Mutating a nanobody against an RNA polymerase alpha C-terminal domain

The target, a bacterial protein containing an RNA polymerase alpha subunit C-terminal domain: MQASKPESEFLSLLAAPARRALEHNGITTLQRLSTYSEKDILQFHGMGPKSLPILRKALQENGLSFKS

The starting nanobody (VHH): QVQLVETGGGLVQAGGSLRLSCAASGRSLRNLVMAWFRQAPGTEREFVALILRLGSAIYADSVKGRFVISRDNDKNMAYLQMNSLKSEDTAIYYCGAVEGISVNDVGKTDAYDYWGQGTQVTVSS

Computed backbone of the complex, before any changes:
């Protein structure tokens, strides 16, 4: 009966600092995440490289990719 | 290898509706992003809509609120329901597909690996 929004479910897969980094920057959907490059994401405070494989997989499951 | 075939085009009066179908064969479309583009004579193909693998959709501003893209993975079909048609919607409509895409590239024809041969939609005034 209560369900997470599918477009933001990927946030629950991240460690708290990475989740907060994306939320602070307004990146709460995969479509919005897809507008960023991996380089851009790594520059956010709290983002480490270990989060990138998680984010890539979440994007790929929906048919999305990071900005090149 | 996937083959895409569009059907459902035709002549329709302004204000009318039409539903286009895109049949995929050769592989399941379940792992594909599906898109519709259109091309009027003398112009380049223009993005209309896409539907992501899990069902979320992105629309060109010119068709928002009038067109609905959908998919039926079990039937290996994608659809474009076109409502409130206008003369400017007259074009050949193409179904396209790709495994993955950045949102920044949705309007770029070279981002798509597979194309159908198109179906004509003509909207009379």
């Amino acid at each position: 009966m209560q369900a997470s929004k599918p477009e933001s479910e990927f946030l629950s897969l991240l460690a708290a600092p990475a989740r907060r980094a994306l939320e602070h920057n307004g990146i709460t959907t995969l479509q919005r995440l897809s507008t960023y490059s991996e380089k851009d994401i790594l520059q956010f405070h709290g983002m480490g490289p270990k989060s990138l494989p998680i984010l890539r997989k979440a994007l790929q499951e929906n048919g999305l990719s990071f900005k090149s | 290898q996937v083959q895409l075939v569009e059907t459902g085009g035709g002549l329709v009066q302004a204000g009318g509706s039409l539903r286009l179908s895109c049949a995929a064969s050769g592989r399941s479309l379940r792992n594909l992003v599906m898109a519709w583009f259109r091309q009027a004579p003398g112009t380049e193909r223009e993005f209309v809509a896409l539907i992501l693998r899990l069902g979320s959709a992105i629309y060109a501003d010119s068709v928002k609120g009038r067109f609905v893209i959908s998919r039926d993975n079990d039937k290996n079909m994608a659809y474009l329901q076109m409502n409130s048609l206008k003369s400017e919607d007259t074009a050949i409509y193409y179904c396209g597909a790709v495994e993955g895409i950045s949102v920044n590239d949705v309007g770029k024809t070279d981002a798509y690996d597979y194309w159908g041969q198109g179906t004509q939609v003509t909207v009379s005034s």

The site on the target combines helical residues (Gln31, Ser34, Thr35 and Gln60 to Asn62) with a loop running from Gly63 to Ser68. The nanobody meets it with Val33 of CDR1, Leu52, Arg53, Leu54 and Ile58 of CDR2, and residues 101 to 104 of CDR3. Numbering is sequential along each chain and follows no antibody scheme.

Every structure and binding effect here is computed rather than measured. Each variant adds one nanobody mutation to the best design so far and is compared with that design.

Q: What does Gly100→Met do in CDR3?

A: The modelled interface improves. Glycine only grazes the target's Gly63, whereas methionine rests against both Gly63 and Gln60. A long, flexible, nonpolar side chain probably covers surface that glycine leaves bare. Met100 is carried forward.

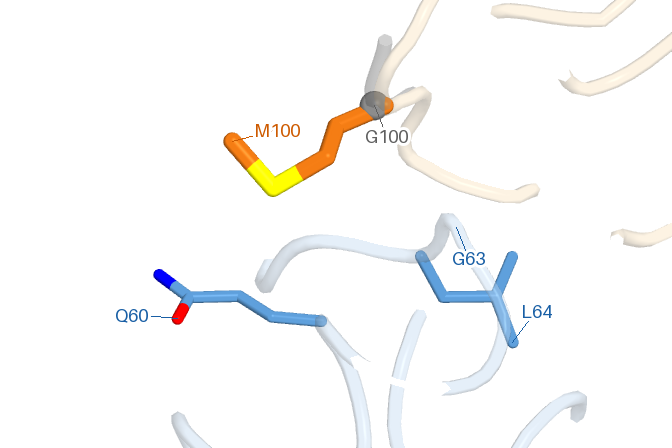
Gly100→Met beside target Gln60, Gly63 and Leu64, with the old side chain gray, the new one orange and the target's residues blue. In every panel, a dashed line is a polar contact in that particular model; the text counts only contacts that most of the models share.

Q: How does Asn104→Leu fare, further along CDR3?

A: It is predicted to be tolerated, with no real gain. Asparagine touches the target's Thr35 and hydrogen-bonds to its backbone. Leucine cannot make that bond, but it stays against Thr35 and also reaches Lys67. The lost bond and the added contact may roughly cancel, and the design keeps Asn104.

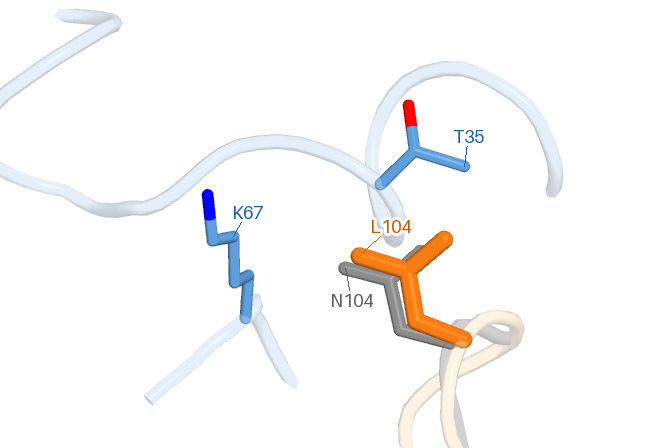
Asn104→Leu with target Thr35 and Lys67.

Q: What happens with Ser102→His, also in CDR3?

A: The modelled interface deteriorates sharply. Serine hydrogen-bonds to the backbone of the target's Ser34, while its own backbone bonds to Ser65. With histidine, the nanobody can no longer be placed reliably on the target. The ring may be too large for a position lying between the two parts of the site, and serine stays.

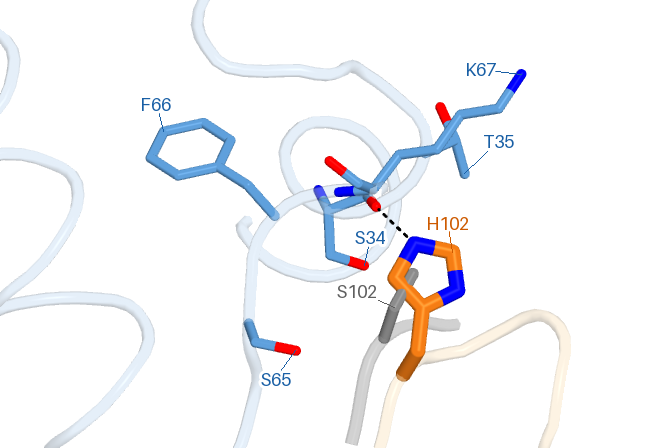
Ser102→His among target Ser34, Thr35, Ser65, Phe66 and Lys67.

Q: In CDR2, what is the effect of Ile58→Arg?

A: This mutation is predicted to be damaging. Isoleucine lies against the target's Gln31. Arginine hydrogen-bonds to that residue instead, and the nanobody's Leu52 picks up a contact with it too. A new bond need not be a net gain: holding a long, charged side chain in place and stripping away its water may cost more than the bond returns. Ile58 is retained.

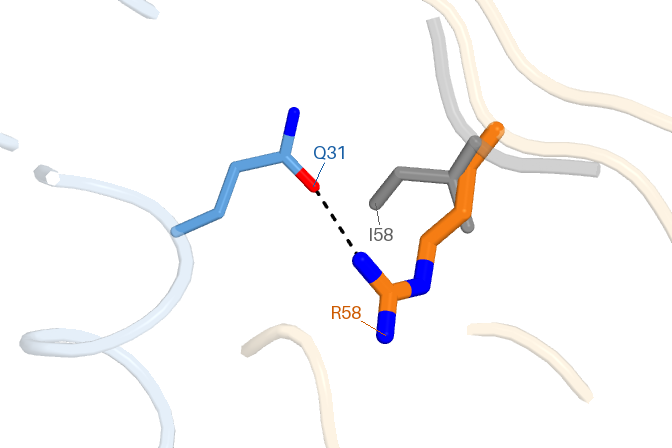
Ile58→Arg next to target Gln31.

Q: Back in CDR3, what about Ser102→Pro?

A: Proline is predicted to be advantageous. Serine's hydrogen bonds to the target's Ser34 and Ser65 disappear, as does the bond from the nanobody's Asn104 to the Thr35 backbone. In exchange, proline nestles against the target's Phe66. Its compact nonpolar ring suits an aromatic neighbour and may also steady CDR3, which together could outweigh the lost bonds. Pro102 joins Met100 in the best design so far.

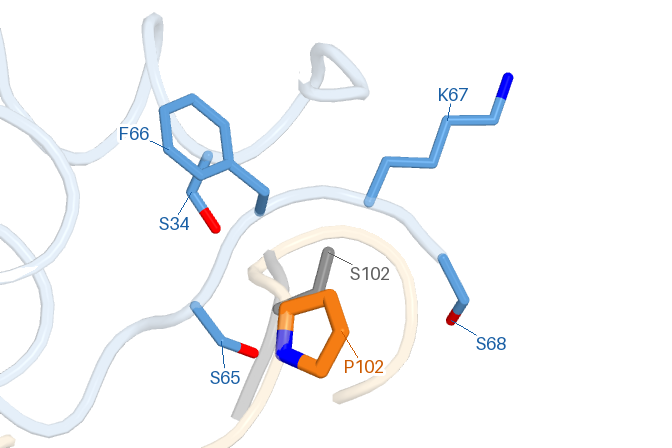
Ser102→Pro with target Ser34, Ser65, Phe66, Lys67 and Ser68.

Q: How does the design respond to Leu52→Tyr in CDR2?

A: The predicted damage is severe. Leucine sits against the target's Asn62 and Leu64, where the helix gives way to the loop. The tyrosine variant has no dependable bound arrangement, so its contacts cannot be read. A rigid ring tipped with a hydroxyl probably fits poorly where two leucines meet. Leu52 remains.

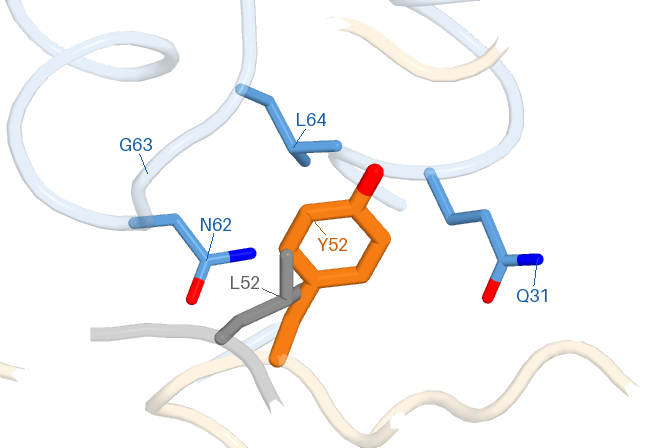
Leu52→Tyr near target Gln31, Asn62, Gly63 and Leu64.

Q: What comes of Met34→Ile in the nanobody's CDR1?

A: The modelled interface is essentially unchanged. Neither side chain makes a lasting contact with the target. This position usually points into a nanobody's core, where one hydrophobic residue can plausibly stand in for another. The mutation is not carried forward.

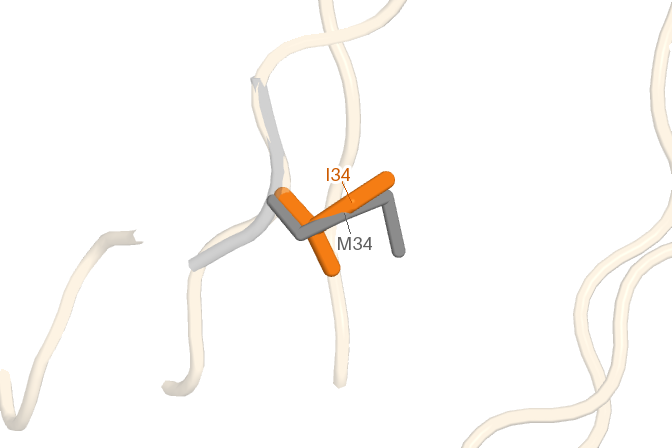
Met34→Ile, with no target residue close enough to be drawn.

Q: Where does Val103→Asn in CDR3 leave the design?

A: Its modelled interface deteriorates greatly. Valine fits against the target's Gln31, Ser34 and Thr35, and its backbone hydrogen-bonds to Ser34. With asparagine, no convincing complex emerges. Although those target residues are polar, the patch seems to favor a nonpolar partner, perhaps because an enclosed amide gives up water without finding replacement bonds. Valine is kept.

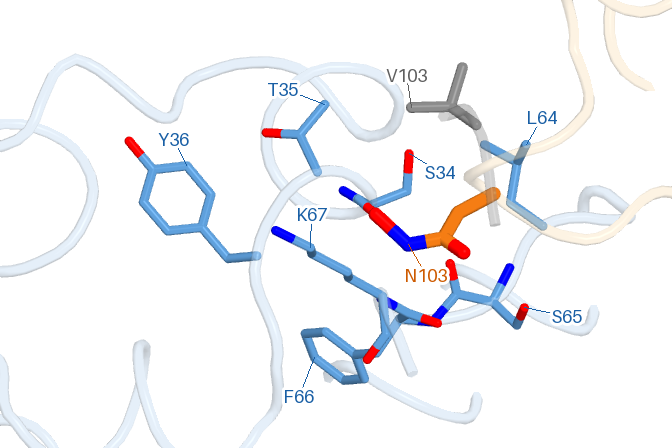
Val103→Asn surrounded by target Ser34, Thr35, Tyr36 and Leu64 to Lys67.

Q: What follows from Ile101→Gly, another CDR3 mutation?

A: It is predicted to be highly damaging. Ile101 makes backbone-to-backbone hydrogen bonds with the target's Gly63 and Ser65, much as neighbouring strands pair in a sheet. Glycine has the atoms to do the same, yet the variant's position on the target becomes uncertain. The isoleucine side chain may hold the backbone in the shape those bonds need, so its removal could loosen the loop. Ile101 stays.

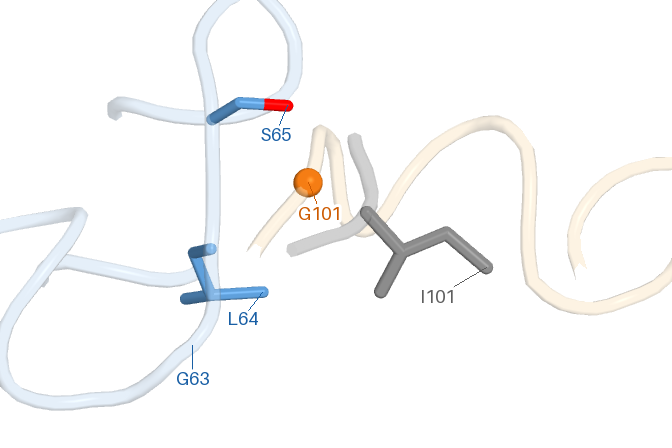
Ile101→Gly laid onto the earlier design's pose, with target Gly63, Leu64 and Ser65.

Q: And Ile101→Leu at the same position?

A: Here too the modelled interface deteriorates drastically. The pairing with the target's Gly63 and Ser65 gives way to a complex too uncertain to interpret. Leucine matches isoleucine in size and nonpolar character, so shape is the likelier issue. Isoleucine branches at the beta carbon, right beside the backbone, which favors an extended conformation, and neither leucine nor glycine has that branch. The design holds on to isoleucine.

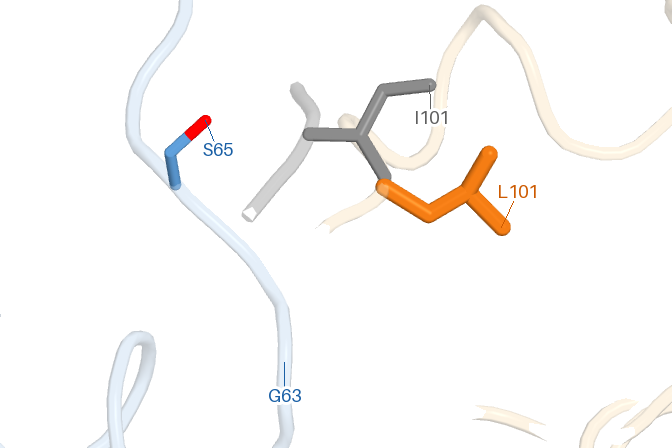
Ile101→Leu alongside target Gly63 and Ser65.

Q: What does Val103→Leu bring to CDR3?

A: The modelled interface deteriorates, though less than with asparagine. Leucine keeps valine's contacts with the target's Gln31, Ser34 and Thr35, along with the backbone bond to Ser34, so the contacts do not explain the loss. One reading of both variants is that this position needs a nonpolar side chain and prefers valine's shorter shape. Val103 is left in place.

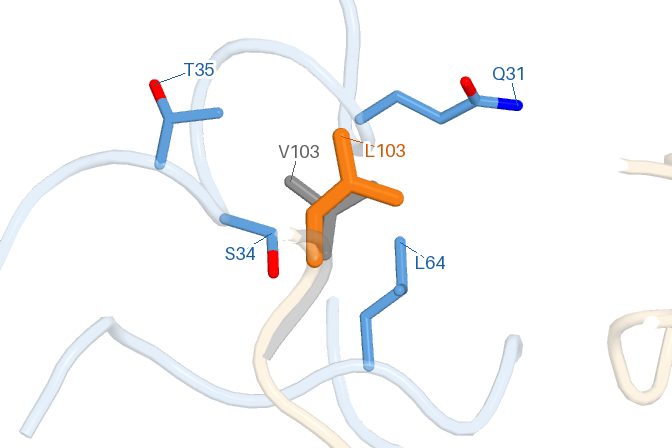
Val103→Leu with target Gln31, Ser34, Thr35 and Leu64.

Q: With Pro102 present, what is the result of the reversion Met100→Gly?

A: Going back is predicted to be damaging. Methionine's contacts with the target's Gln60 and Gly63 shrink to a faint brush with Gly63 and Ser65. This mirrors the first variant and suggests that methionine contributes whether the nanobody has serine or proline at 102. Met100 is retained.

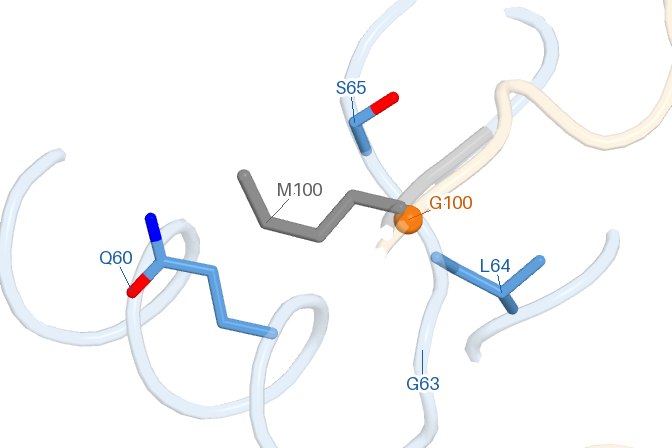
Met100→Gly near target Gln60, Gly63, Leu64 and Ser65.

Q: How does Pro102→Tyr compare?

A: A steep deterioration of the modelled interface follows. Proline leans on the target's Phe66, and although tyrosine could in principle stack with that ring, the variant finds no trustworthy fit. Serine and proline are both accommodated here while histidine and tyrosine are not, which points to limited room. Proline stays.

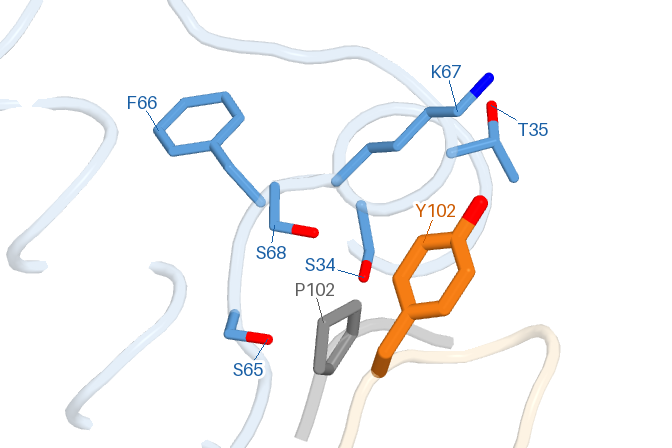
Pro102→Tyr among target Ser34, Thr35 and Ser65 to Ser68.

Q: What is the outcome of Glu99→Ser in CDR3?

A: It is predicted to be tolerated, with little change either way. Both residues have only a marginal contact with the target's Gly63. Neither glutamate's charge nor its length appears to matter much at this fringe of the interface, and the design continues with Glu99.

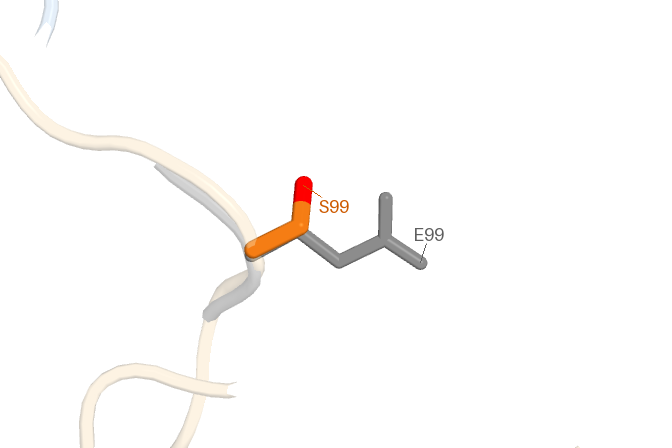
Glu99→Ser, with no target residue near enough to be shown.

Q: Returning to CDR2, what does Leu52→His do?

A: Histidine is predicted to be very damaging. In place of leucine's contacts with the target's Asn62 and Leu64, there is no settled complex to inspect. Histidine is smaller than tyrosine, so bulk may be only part of the problem. Both are flat rings with polar atoms, and this spot seems to prefer an aliphatic side chain. Leucine is kept.

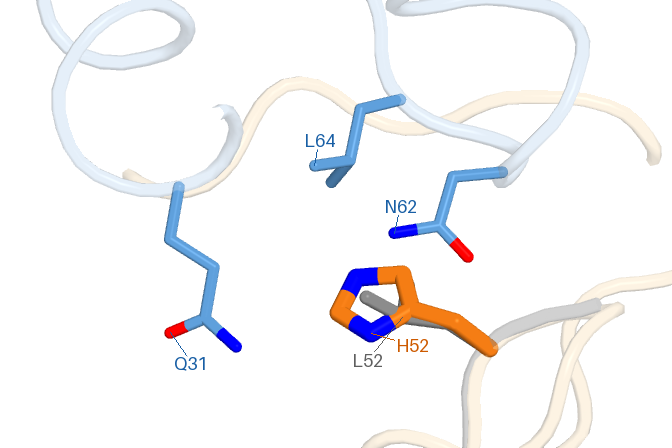
Leu52→His laid onto the earlier design's pose, with target Gln31, Asn62 and Leu64.

Q: How does Asn104→Leu fare in the design that carries Pro102?

A: This time the modelled interface improves. Both side chains simply touch the target's Thr35, so the contacts alone do not show why, but the history offers a clue. Asparagine's bond to the Thr35 backbone vanished when proline arrived. Leucine therefore has no bond to sacrifice, and it may suit threonine's methyl group better. A mutation's value can depend on its neighbours. Leu104 is carried forward.

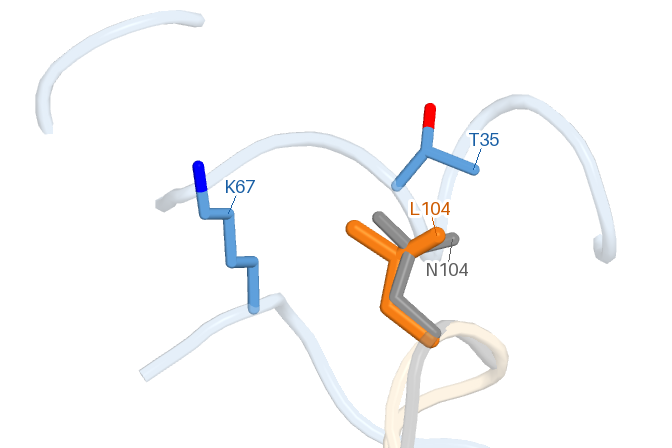
Asn104→Leu in the Pro102 design, with target Thr35 and Lys67.

Q: What about Leu104→Met?

A: Methionine is predicted to be damaging relative to leucine. It touches the target's Thr35 just as leucine does, leaving no change in contacts to account for the result. Its more flexible, unbranched chain may settle less snugly, so being nonpolar is apparently not the whole requirement. Leu104 stays.

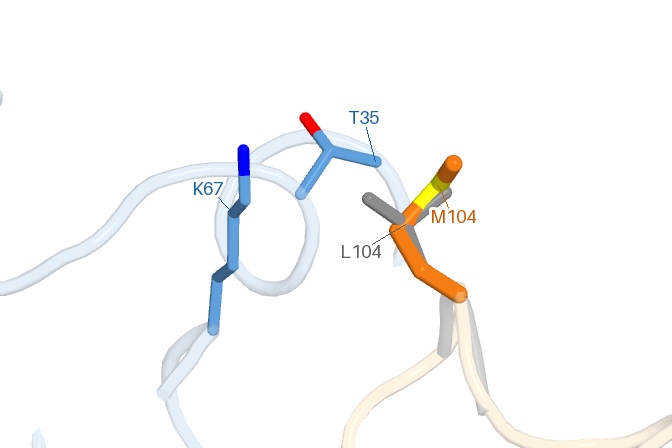
Leu104→Met beside target Thr35 and Lys67.

The best design overall carries Gly100→Met, Ser102→Pro and Asn104→Leu, all in CDR3. Its modelled interface is greatly improved over the start and is predicted with confidence.

Its sequence: QVQLVETGGGLVQAGGSLRLSCAASGRSLRNLVMAWFRQAPGTEREFVALILRLGSAIYADSVKGRFVISRDNDKNMAYLQMNSLKSEDTAIYYCGAVEMIPVLDVGKTDAYDYWGQGTQVTVSS

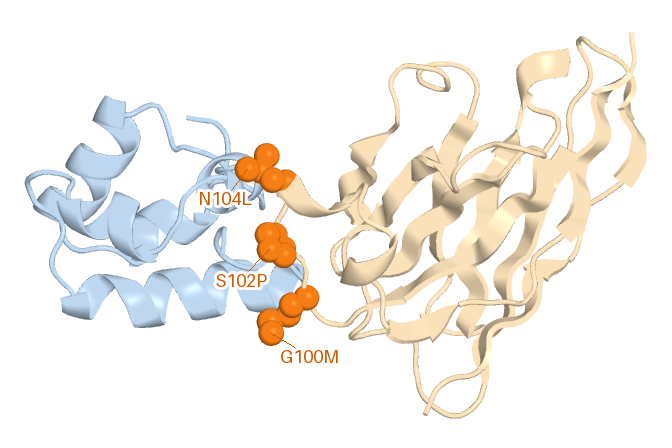
The whole final complex, with the target pale blue, the nanobody pale orange and the side chains that differ from the start as orange spheres.

For this target, the predictions favor a binder that grips with backbone hydrogen bonds and surrounds them with well-fitted nonpolar side chains. The nanobody's Ile101 pairs with target Gly63 and Ser65, and Val103 bonds to Ser34, with the native beta-branched side chain preferred at both positions. In CDR2, Arg53 bonds to the backbones of target Gln60 and Asn62, and Leu54 to Asn62, while Val33 of CDR1 covers Gly63. Those three nanobody residues were never varied, so their preferences remain open.

Around these bonds, the predictions favor leucine at 52 against target Asn62 and Leu64, isoleucine at 58 against Gln31, methionine at 100 across Gln60 and Gly63, and a compact proline at 102 against Phe66. With that proline present, leucine at 104 is the preferred partner for Thr35. Nanobody positions 34 and 99 seem more forgiving, on the evidence of one mutation each.

They argue against aromatic rings at 52 and 102, glycine at 100 or 101, asparagine at 103 and arginine at 58. Even mild-looking swaps, such as leucine at 101 or 103 or methionine at 104, are predicted to cost binding, so the shape of a side chain deserves as much attention as its chemistry.